Student: The target is an ACB domain-containing protein from Chrysomelidae, possibly one domain of it: MLFMGVYYQSEQEKKFKTACETARKLSKRTPNNEVIELYSLYKQATVGNINVAKPADEFARKKWEAWHSKRGVTVNKAKEQYVAKVKYLSGVYT
The starting binder, a nanobody numbered sequentially along the chain: QVQLQESGGGLVQAGGSLRLSCAASGSTAWNLLMGWYRQAPGKQREFVAISFFSLPAYAGSVKGRFTISRDNAKNTVYLQMNSLEPEDTAVYYCNVDVGMPEYWGQGTQVTVSA

Backbone model:
């Protein structure tokens, strides 16, 4: 491994971090289901495949199921989907 | 390791208001999704509200009456509870959801009298 490769951030990583900052400013009128979807993409992008047991609580289960549905999506692809989702939400819910 | 400190519970008459606070200390990397759950006697713990970044999501039974907010600089989440009803009586738990295990506060009692 070359030390220069370790210190460069991918262009995708820069876009993902920018989208996280944009997410802090998304409209509070964003519906529950969109908040859960954005959460699931964030978890797949930052953790990868879901690694916790299915919870009993209804809302926690909805979050779990949304993240579980992202199993197999690569971290890089999840970051792309997250970026696109934030852009979409910022345009629709002003 | 995240530590959660809840406050703001109490006794209030129906129609009244309370404001709950929960301060999180420790690793801030785990504070992206904070929220509130509640458990009434003899019932399962149920979702009340979460804040993912600054995006709220609410249980249908509290939407329009409760407002979640957060102060990211203080790692603190608030629950403003208006138009309280006796069925809102429960122990309210602060939660930081970082997967399993989740971090929970010790709970604060809210009692709404008729």
């Amino acid at each position: 491994m070359l030390f220069m490769g370790v210190y460069y951030q991918s262009e995708q990583e820069k876009k993902f971090k920018t989208a996280c900052e944009t997410a802090r400013k998304l409209s509070k009128r964003t519906p529950n289901n969109e908040v859960i979807e954005l959460y699931s993409l964030y978890k797949q992008a930052t953790v990868g495949n879901i690694n916790v047991a299915k919870p009993a609580d209804e809302f926690a289960r909805k979050k779990w199921e949304a993240w579980h549905s992202k199993r197999g999506v690569t971290v890089n692809k999840a970051k792309e989907q997250y970026v696109a989702k934030v852009k979409y939400l910022s345009g629709v819910y002003t | 390791q995240v530590q959660l400190q809840e406050s703001g519970g109490g006794l209030v008459q129906a129609g009244g208001s309370l404001r709950l606070s929960c301060a999180a200390s420790g690793s801030t990397a785990w504070n992206l999704l904070m929220g509130w759950y509640r458990q009434a006697p003899g019932k399962q713990r149920e979702f009340v509200a979460i804040s993912f970044f600054s995006l709220p999501a609410y249980a249908g039974s509290v939407k329009g009456r409760f407002t979640i907010s957060r102060d990211n600089a203080k790692n603190t989440v608030y629950l403003q509870m208006n138009s309280l009803e006796p069925e809102d009586t429960a122990v309210y738990y602060c939660n930081v959801d970082v997967g399993m295990p989740e971090y929970w506060g010790q709970g604060t009692q809210v009692t709404v009298s008729a």

Tutor: Both the structures and the effects we discuss are computed by a structure prediction model, and real binding may turn out differently.

Student: The first mutant combines leucine 33 to tyrosine in CDR1, leucine 55 to alanine in CDR2 and glutamate 102 to arginine in CDR3. What happens?

Tutor: Predicted binding is greatly reduced, so the starting design stays the reference. There, Leu33 packs against the target's Tyr39, Leu55 sits on Leu26 and Val35, and Glu102 only grazes Lys63. The mutant has no reliably placed interface, so its contacts can't explain the loss. Arginine near a target lysine may repel it, but three mutations arrive together and none can be singled out.

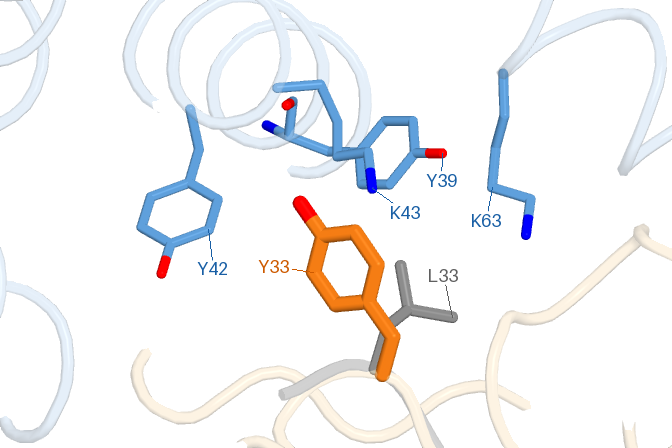
Leucine 33 to tyrosine, old side chain gray and new one orange, near the target's Tyr39, Tyr42, Lys43 and Lys63 in blue. Each close-up shows one of several predicted models, with close polar atoms joined by dashes; the text counts only contacts that most of the models share.

Student: Next, leucine 32 to isoleucine in CDR1, with phenylalanine 52 to methionine and alanine 57 to proline in CDR2?

Tutor: The modelled interaction gets weaker, and the reference is unchanged. Leu32 packs on the target's Tyr42, while Ile32 moves to Val35. Phe52 covers Leu38, Tyr39 and Tyr42; Met52 instead meets Asn32, Val35, Ile36 and Phe59. Position 57 trades Asn32 for Phe59. The whole binder shifts, and framework Tyr37 loses Asp57. One plausible reason is that methionine lacks the aromatic ring that phenylalanine offers the two tyrosines, though the three mutations aren't separated.

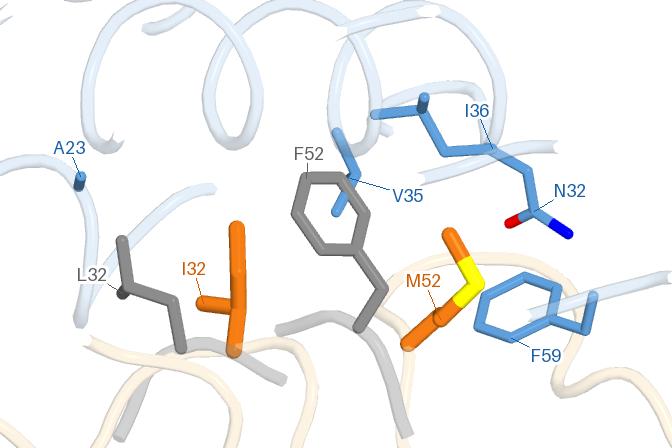
Phenylalanine 52 to methionine and leucine 32 to isoleucine, near the target's Ala23, Asn32, Val35, Ile36 and Phe59.

Student: What about tryptophan 30 to serine in CDR1 plus phenylalanine 53 to leucine in CDR2?

Tutor: The predicted effect is positive, and both mutations carry forward into a new reference. Residue 30 has no steady contact with the target before or after. Phe53 touches Cys20, Ala23, Arg24 and Tyr42, whereas Leu53 keeps only Ala23 and Arg24. Fewer contacts don't explain a gain, so the cause stays open, as does each mutation's share.

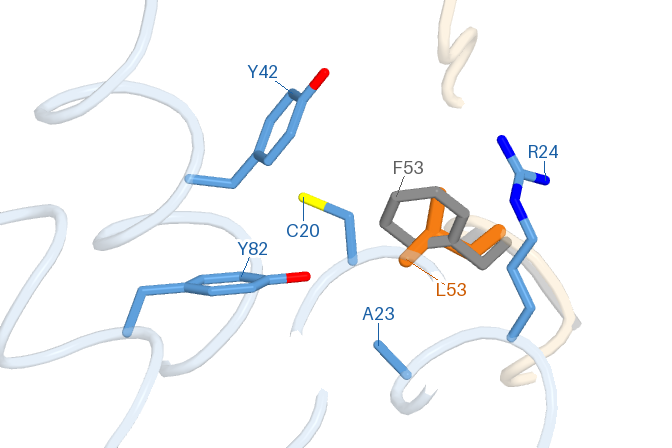
Phenylalanine 53 to leucine, near the target's Cys20, Ala23, Arg24, Tyr42 and Tyr82.

Student: Now a single mutation in CDR2: leucine 55 to phenylalanine.

Tutor: This mutant is predicted to bind much worse, and the reference holds. Leu55 packs on the target's Leu26 and Val35. Phe55 keeps both and adds Lys28 and Thr30, yet the binder shifts: Pro56 leaves Lys28, Ala57 leaves Asn32, and the backbone hydrogen bond from Tyr58 to Asn32 disappears. The larger ring probably takes more room than this spot allows, at its neighbours' expense.

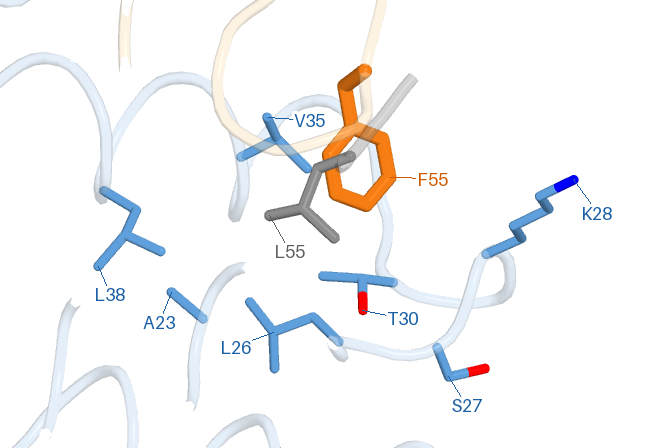
Leucine 55 to phenylalanine, near the target's Ala23, Leu26, Ser27, Lys28, Thr30, Val35 and Leu38.

Student: Serine 54 to isoleucine in CDR2, together with glycine 99 to serine in CDR3?

Tutor: The modelled interface deteriorates, so neither mutation is kept. Ser54 packs on the target's Arg24 and its backbone hydrogen-bonds to Lys28; Ile54 keeps the first contact and loses the second. Gly99 only skims Lys43, while Ser99 gains a backbone hydrogen bond to it. That gain evidently doesn't rescue the pair. A greasy isoleucine may suit this charged neighbourhood poorly, but the two effects aren't separated.

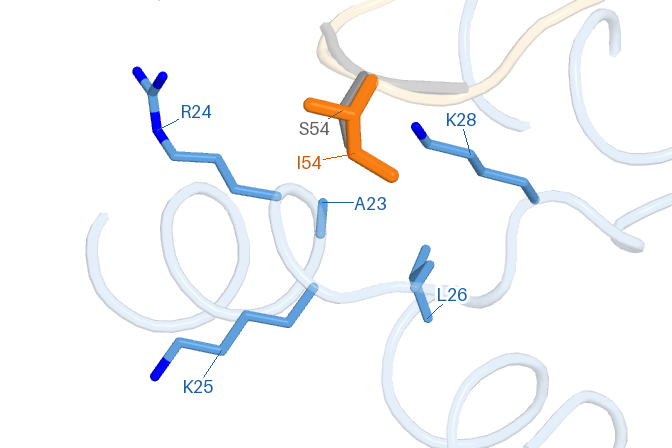
Serine 54 to isoleucine, near the target's Ala23, Arg24, Lys25, Leu26 and Lys28.

Student: And asparagine 31 to serine in CDR1 with aspartate 97 to glycine in CDR3?

Tutor: Predicted binding is much reduced, and the reference stands. Asn31 packs on the target's Tyr42, but Ser31 has no steady contact. Asp97 hydrogen-bonds to Tyr39 and forms a salt bridge with Lys43; Gly97 merely brushes Tyr39. The binder also shifts, bringing Leu32 and Leu33 onto Val35 but pulling Phe52 away from Leu38, Tyr39 and Tyr42. Glycine has no charge with which to hold a lysine, which is a likely part of the loss, though Asn31 changes too.

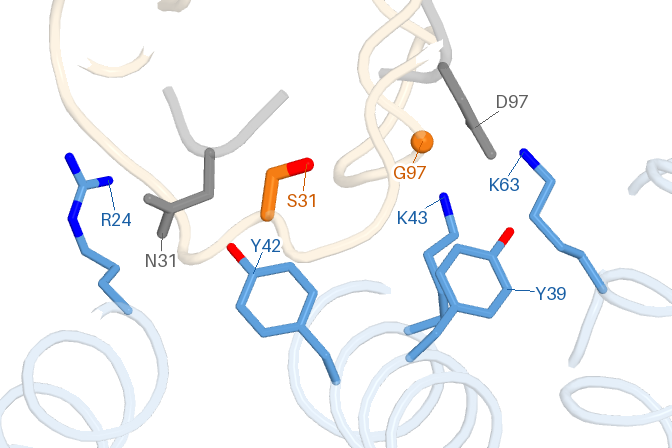
Aspartate 97 to glycine and asparagine 31 to serine, near the target's Arg24, Tyr39, Tyr42, Lys43 and Lys63.

Student: Position 53 again, alone this time: leucine 53 to asparagine.

Tutor: The predicted effect is negative, so Leu53 remains. It packs on the target's Ala23 and Arg24. Asn53 stays against Arg24 and adds side-chain hydrogen bonds to Arg24 and to the backbone of Cys20, but gives up Ala23. Presumably the polar side chain's new bonds don't repay the lost greasy contact.

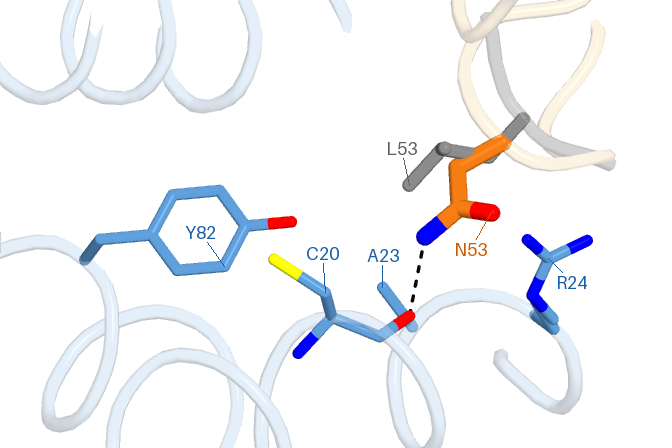
Leucine 53 to asparagine, near the target's Cys20, Ala23, Arg24 and Tyr82.

Student: A mutant with four mutations: leucine 33 to alanine in CDR1, and phenylalanine 52 to leucine, leucine 55 to methionine and tyrosine 58 to proline in CDR2.

Tutor: It is predicted to bind worse, and the reference is unchanged. Ala33 loses the target's Tyr39. Leu52 holds Tyr39 but swaps Leu38 and Tyr42 for Val35 and Ile36. Met55 keeps Val35, drops Leu26 and reaches Asn32 and Phe59. Pro58 loses the backbone hydrogen bond to Asn32. The binder shifts as well, with Phe47 moving from Phe59 to Asp57. Alanine is probably too short to replace Leu33's contact, but four simultaneous mutations can't be ranked.

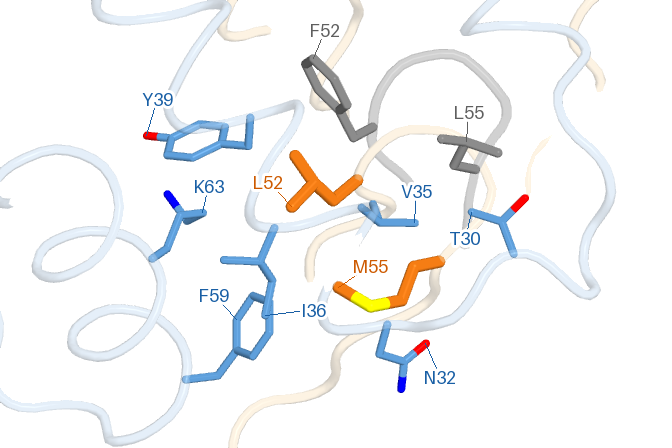
Phenylalanine 52 to leucine and leucine 55 to methionine, near the target's Thr30, Asn32, Val35, Ile36, Tyr39, Phe59 and Lys63.

Student: Two aromatic replacements in CDR2: phenylalanine 52 to tryptophan and leucine 55 to tyrosine?

Tutor: The modelled interaction gets much weaker, and neither mutation is kept. In the reference, Phe52 covers the target's Leu38, Tyr39 and Tyr42, while Leu55 covers Leu26 and Val35. The model finds no dependable placement for the mutant, so there are no new contacts to compare. Both new side chains are bigger, and crowding is a reasonable guess, with no way to say which matters more.

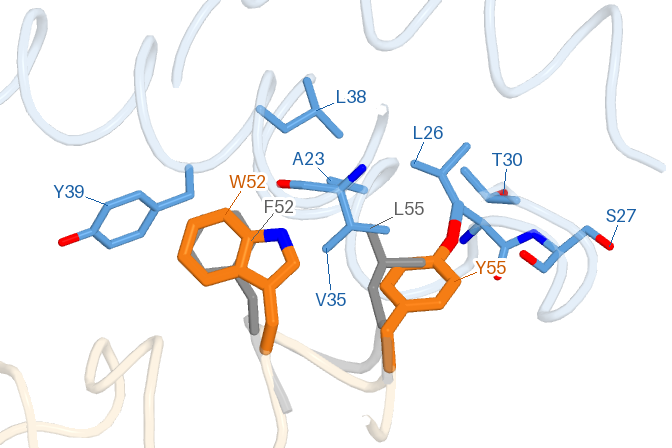
Leucine 55 to tyrosine and phenylalanine 52 to tryptophan, near the target's Ala23, Leu26, Ser27, Thr30, Val35, Leu38 and Tyr39.

Student: Leucine 55 to glutamate, with glycine 99 to arginine in CDR3?

Tutor: Predicted binding is reduced, leaving the reference in place. Glu55 gives up the target's Leu26 and Val35, keeping only a backbone hydrogen bond to Asn32. Arg99 just grazes Tyr42 and Lys43. The binder shifts, and Phe52 loses Leu38, Tyr39 and Tyr42. A charged glutamate is likely a poor match for the greasy surface Leu55 covers, though arginine beside a lysine may also contribute.

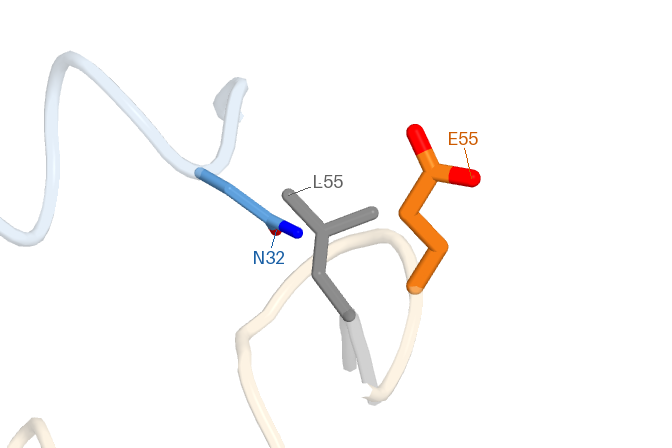
Leucine 55 to glutamate, near the target's Asn32.

Student: Then leucine 33 to lysine, serine 54 to valine and glutamate 102 to arginine, all in one mutant?

Tutor: The modelled interface deteriorates badly, and the reference stays. What is at stake is Leu33 on the target's Tyr39, Ser54 beside Arg24 with its backbone bonded to Lys28, and a salt bridge from Glu102 to Lys63. The mutant has no trustworthy placement, so the fate of each contact is unknown. Arginine at 102 reverses the charge facing Lys63, which plausibly hurts, but the three mutations can't be told apart.

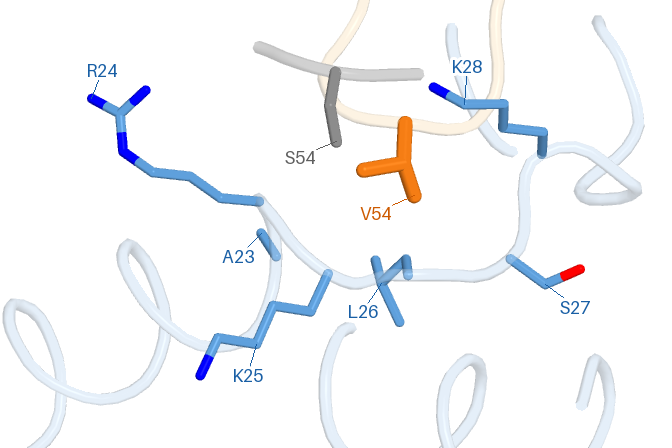
Serine 54 to valine, near the target's Ala23, Arg24, Lys25, Leu26, Ser27 and Lys28.

Student: Phenylalanine 52 to threonine, with nothing else changed?

Tutor: This one is predicted to bind much worse, so Phe52 stays. Phe52 packs on the target's Leu38, Tyr39 and Tyr42. Thr52 contacts only Asn32, by packing and a hydrogen bond, and the binder sits differently on the target. A small polar side chain probably can't fill the role of a large aromatic one.

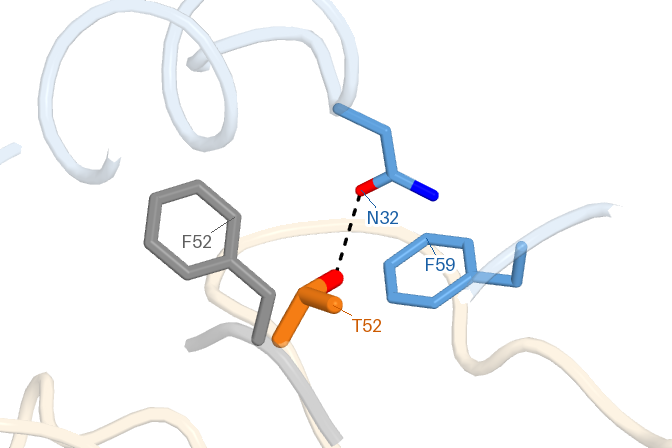
Phenylalanine 52 to threonine, near the target's Asn32 and Phe59.

Student: Back to CDR1 for a single mutation: leucine 32 to glutamate.

Tutor: The modelled interaction gets stronger, and Glu32 joins the reference. Leu32 has no steady contact in the previous reference, whereas Glu32 forms a salt bridge with the target's Arg24 and packs on Tyr42. Leu33 also gains Lys63, while Asp97 loses its salt bridge with Lys43. The likely reason is simple charge pairing: a negative side chain meets a positive one.

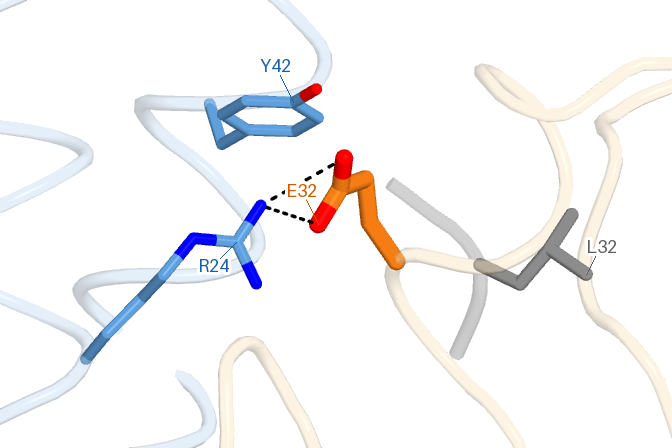
Leucine 32 to glutamate, near the target's Arg24 and Tyr42.

Student: Alanine 57 to isoleucine in CDR2, plus methionine 100 to alanine and proline 101 to lysine in CDR3?

Tutor: The modelled interface improves, and all three mutations carry forward. Ala57 touches only the target's Asn32; Ile57 keeps it and adds Val35, Ile36 and Phe59. Ala100 loses Met100's packing on Val52, and residue 101 has no steady contact either way. Elsewhere, Ser54's side chain hydrogen-bonds to Arg24's backbone and Asp97 regains Lys43, while Tyr58 loses its backbone bond to Asn32. Isoleucine's larger greasy surface plausibly helps, but the mutations aren't tested separately.

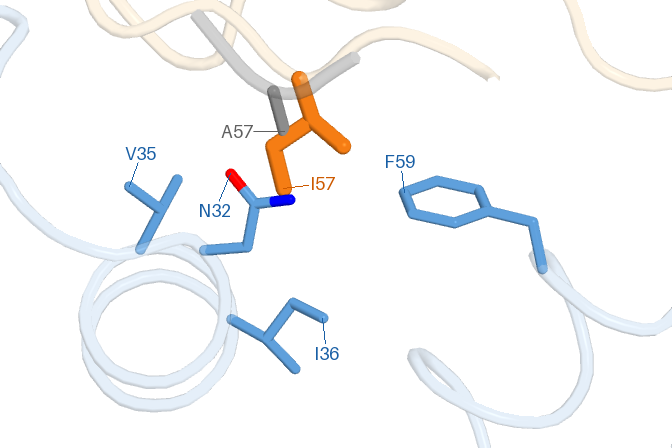
Alanine 57 to isoleucine, near the target's Asn32, Val35, Ile36 and Phe59.

Student: Leucine 33 to methionine, phenylalanine 52 to asparagine and alanine 100 to proline?

Tutor: The predicted effect is strongly negative, and the reference is unchanged. Before the change, Leu33 packs on the target's Tyr39, Phe52 covers Val35, Leu38, Tyr39 and Tyr42, and Ala100 only skims its surroundings. No reliable arrangement emerges for the mutant. Replacing the aromatic Phe52 with a small polar asparagine is a likely contributor, though its share can't be isolated.

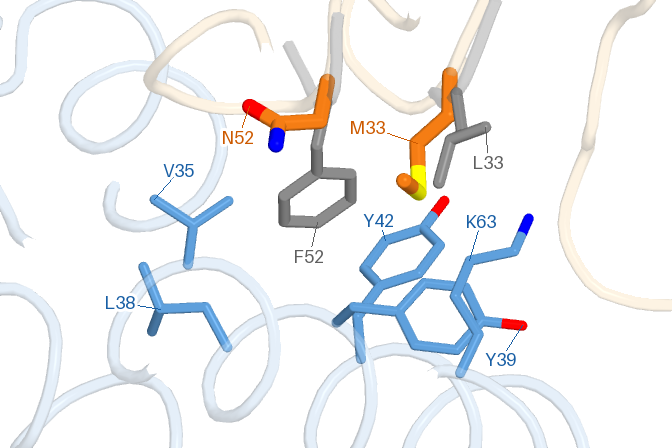
Phenylalanine 52 to asparagine and leucine 33 to methionine, near the target's Val35, Leu38, Tyr39, Tyr42 and Lys63.

Student: Threonine 28 to aspartate and alanine 29 to valine in CDR1, with valine 98 to alanine and glutamate 102 to aspartate in CDR3?

Tutor: Predicted binding is improved, and all four mutations enter the reference. Residues 28 and 29 have no steady contact before or after, and residue 98 still just grazes the target's Lys43. Asp102 comes near Lys63 without Glu102's salt bridge. Meanwhile Asn31 gains a hydrogen bond to Arg24 and packs on Tyr42, and Asp97 packs on Tyr39. The changed residues' own contacts don't explain the gain, and no single mutation earns the credit.

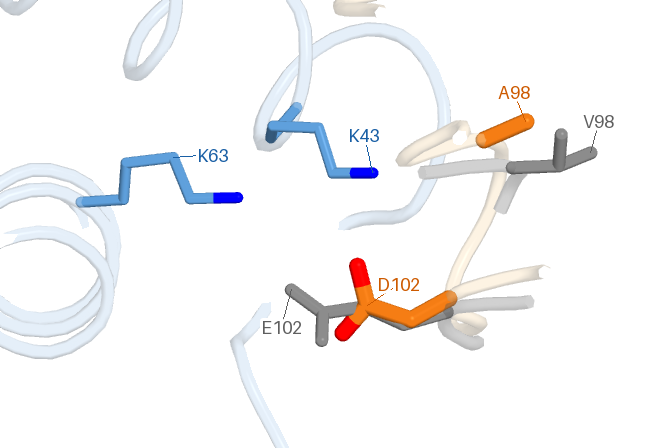
Glutamate 102 to aspartate and valine 98 to alanine, near the target's Lys43 and Lys63.

Student: Which design is best overall, then?

Tutor: That latest mutant, which is predicted to bind far better than the starting design: QVQLQESGGGLVQAGGSLRLSCAASGSDVSNELMGWYRQAPGKQREFVAISFLSLPIYAGSVKGRFTISRDNAKNTVYLQMNSLEPEDTAVYYCNVDAGAKDYWGQGTQVTVSA

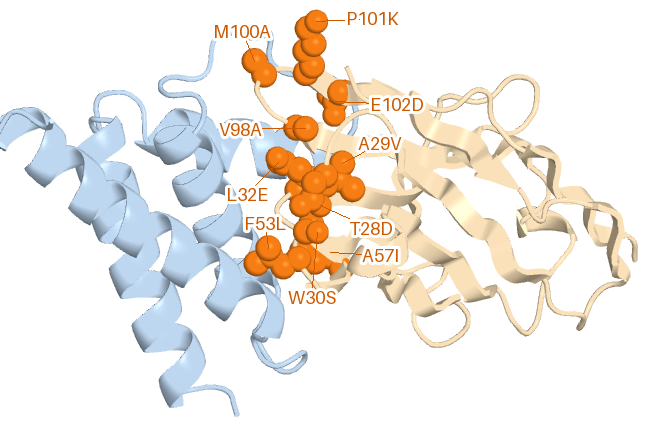
The whole final complex, target pale blue and binder pale orange, with side chains that differ from the start shown as orange spheres.

Student: So what does this target want from a binder?

Tutor: The predictions favor a greasy CDR2 centre flanked by acidic side chains. Phe52 belongs over the target's Val35, Leu38, Tyr39 and Tyr42: threonine fails there alone, and methionine, leucine, tryptophan and asparagine all appear in weaker mutants. Leu55 suits Leu26 and Val35. Phenylalanine alone is too much, and alanine, methionine, tyrosine and glutamate fare no better in combinations.

Student: And the positions around them?

Tutor: Leucine is favored over asparagine at 53, and it also replaces phenylalanine in an improved pair. Keep Leu33 on Tyr39, since every mutant that changes it is predicted to be worse, always alongside other mutations. Isoleucine at 57 looks useful for reaching Val35, Ile36 and Phe59, with the same caveat. Serine is the safer choice at 54, where isoleucine and valine both appear in weaker mutants.

Student: Where does charge belong?

Tutor: Opposite the target's basic residues. Glu32 near Arg24 has the clearest support, because it is tested alone. Asp97 serves Tyr39, Lys43 and Lys63, and losing it coincides with a large predicted drop. At 102, near Lys63, an acid seems preferable to arginine, which appears only in much weaker mutants. So avoid positive charge facing those lysines, polar or oversized side chains in the greasy centre, and firm conclusions about mutations never tested on their own.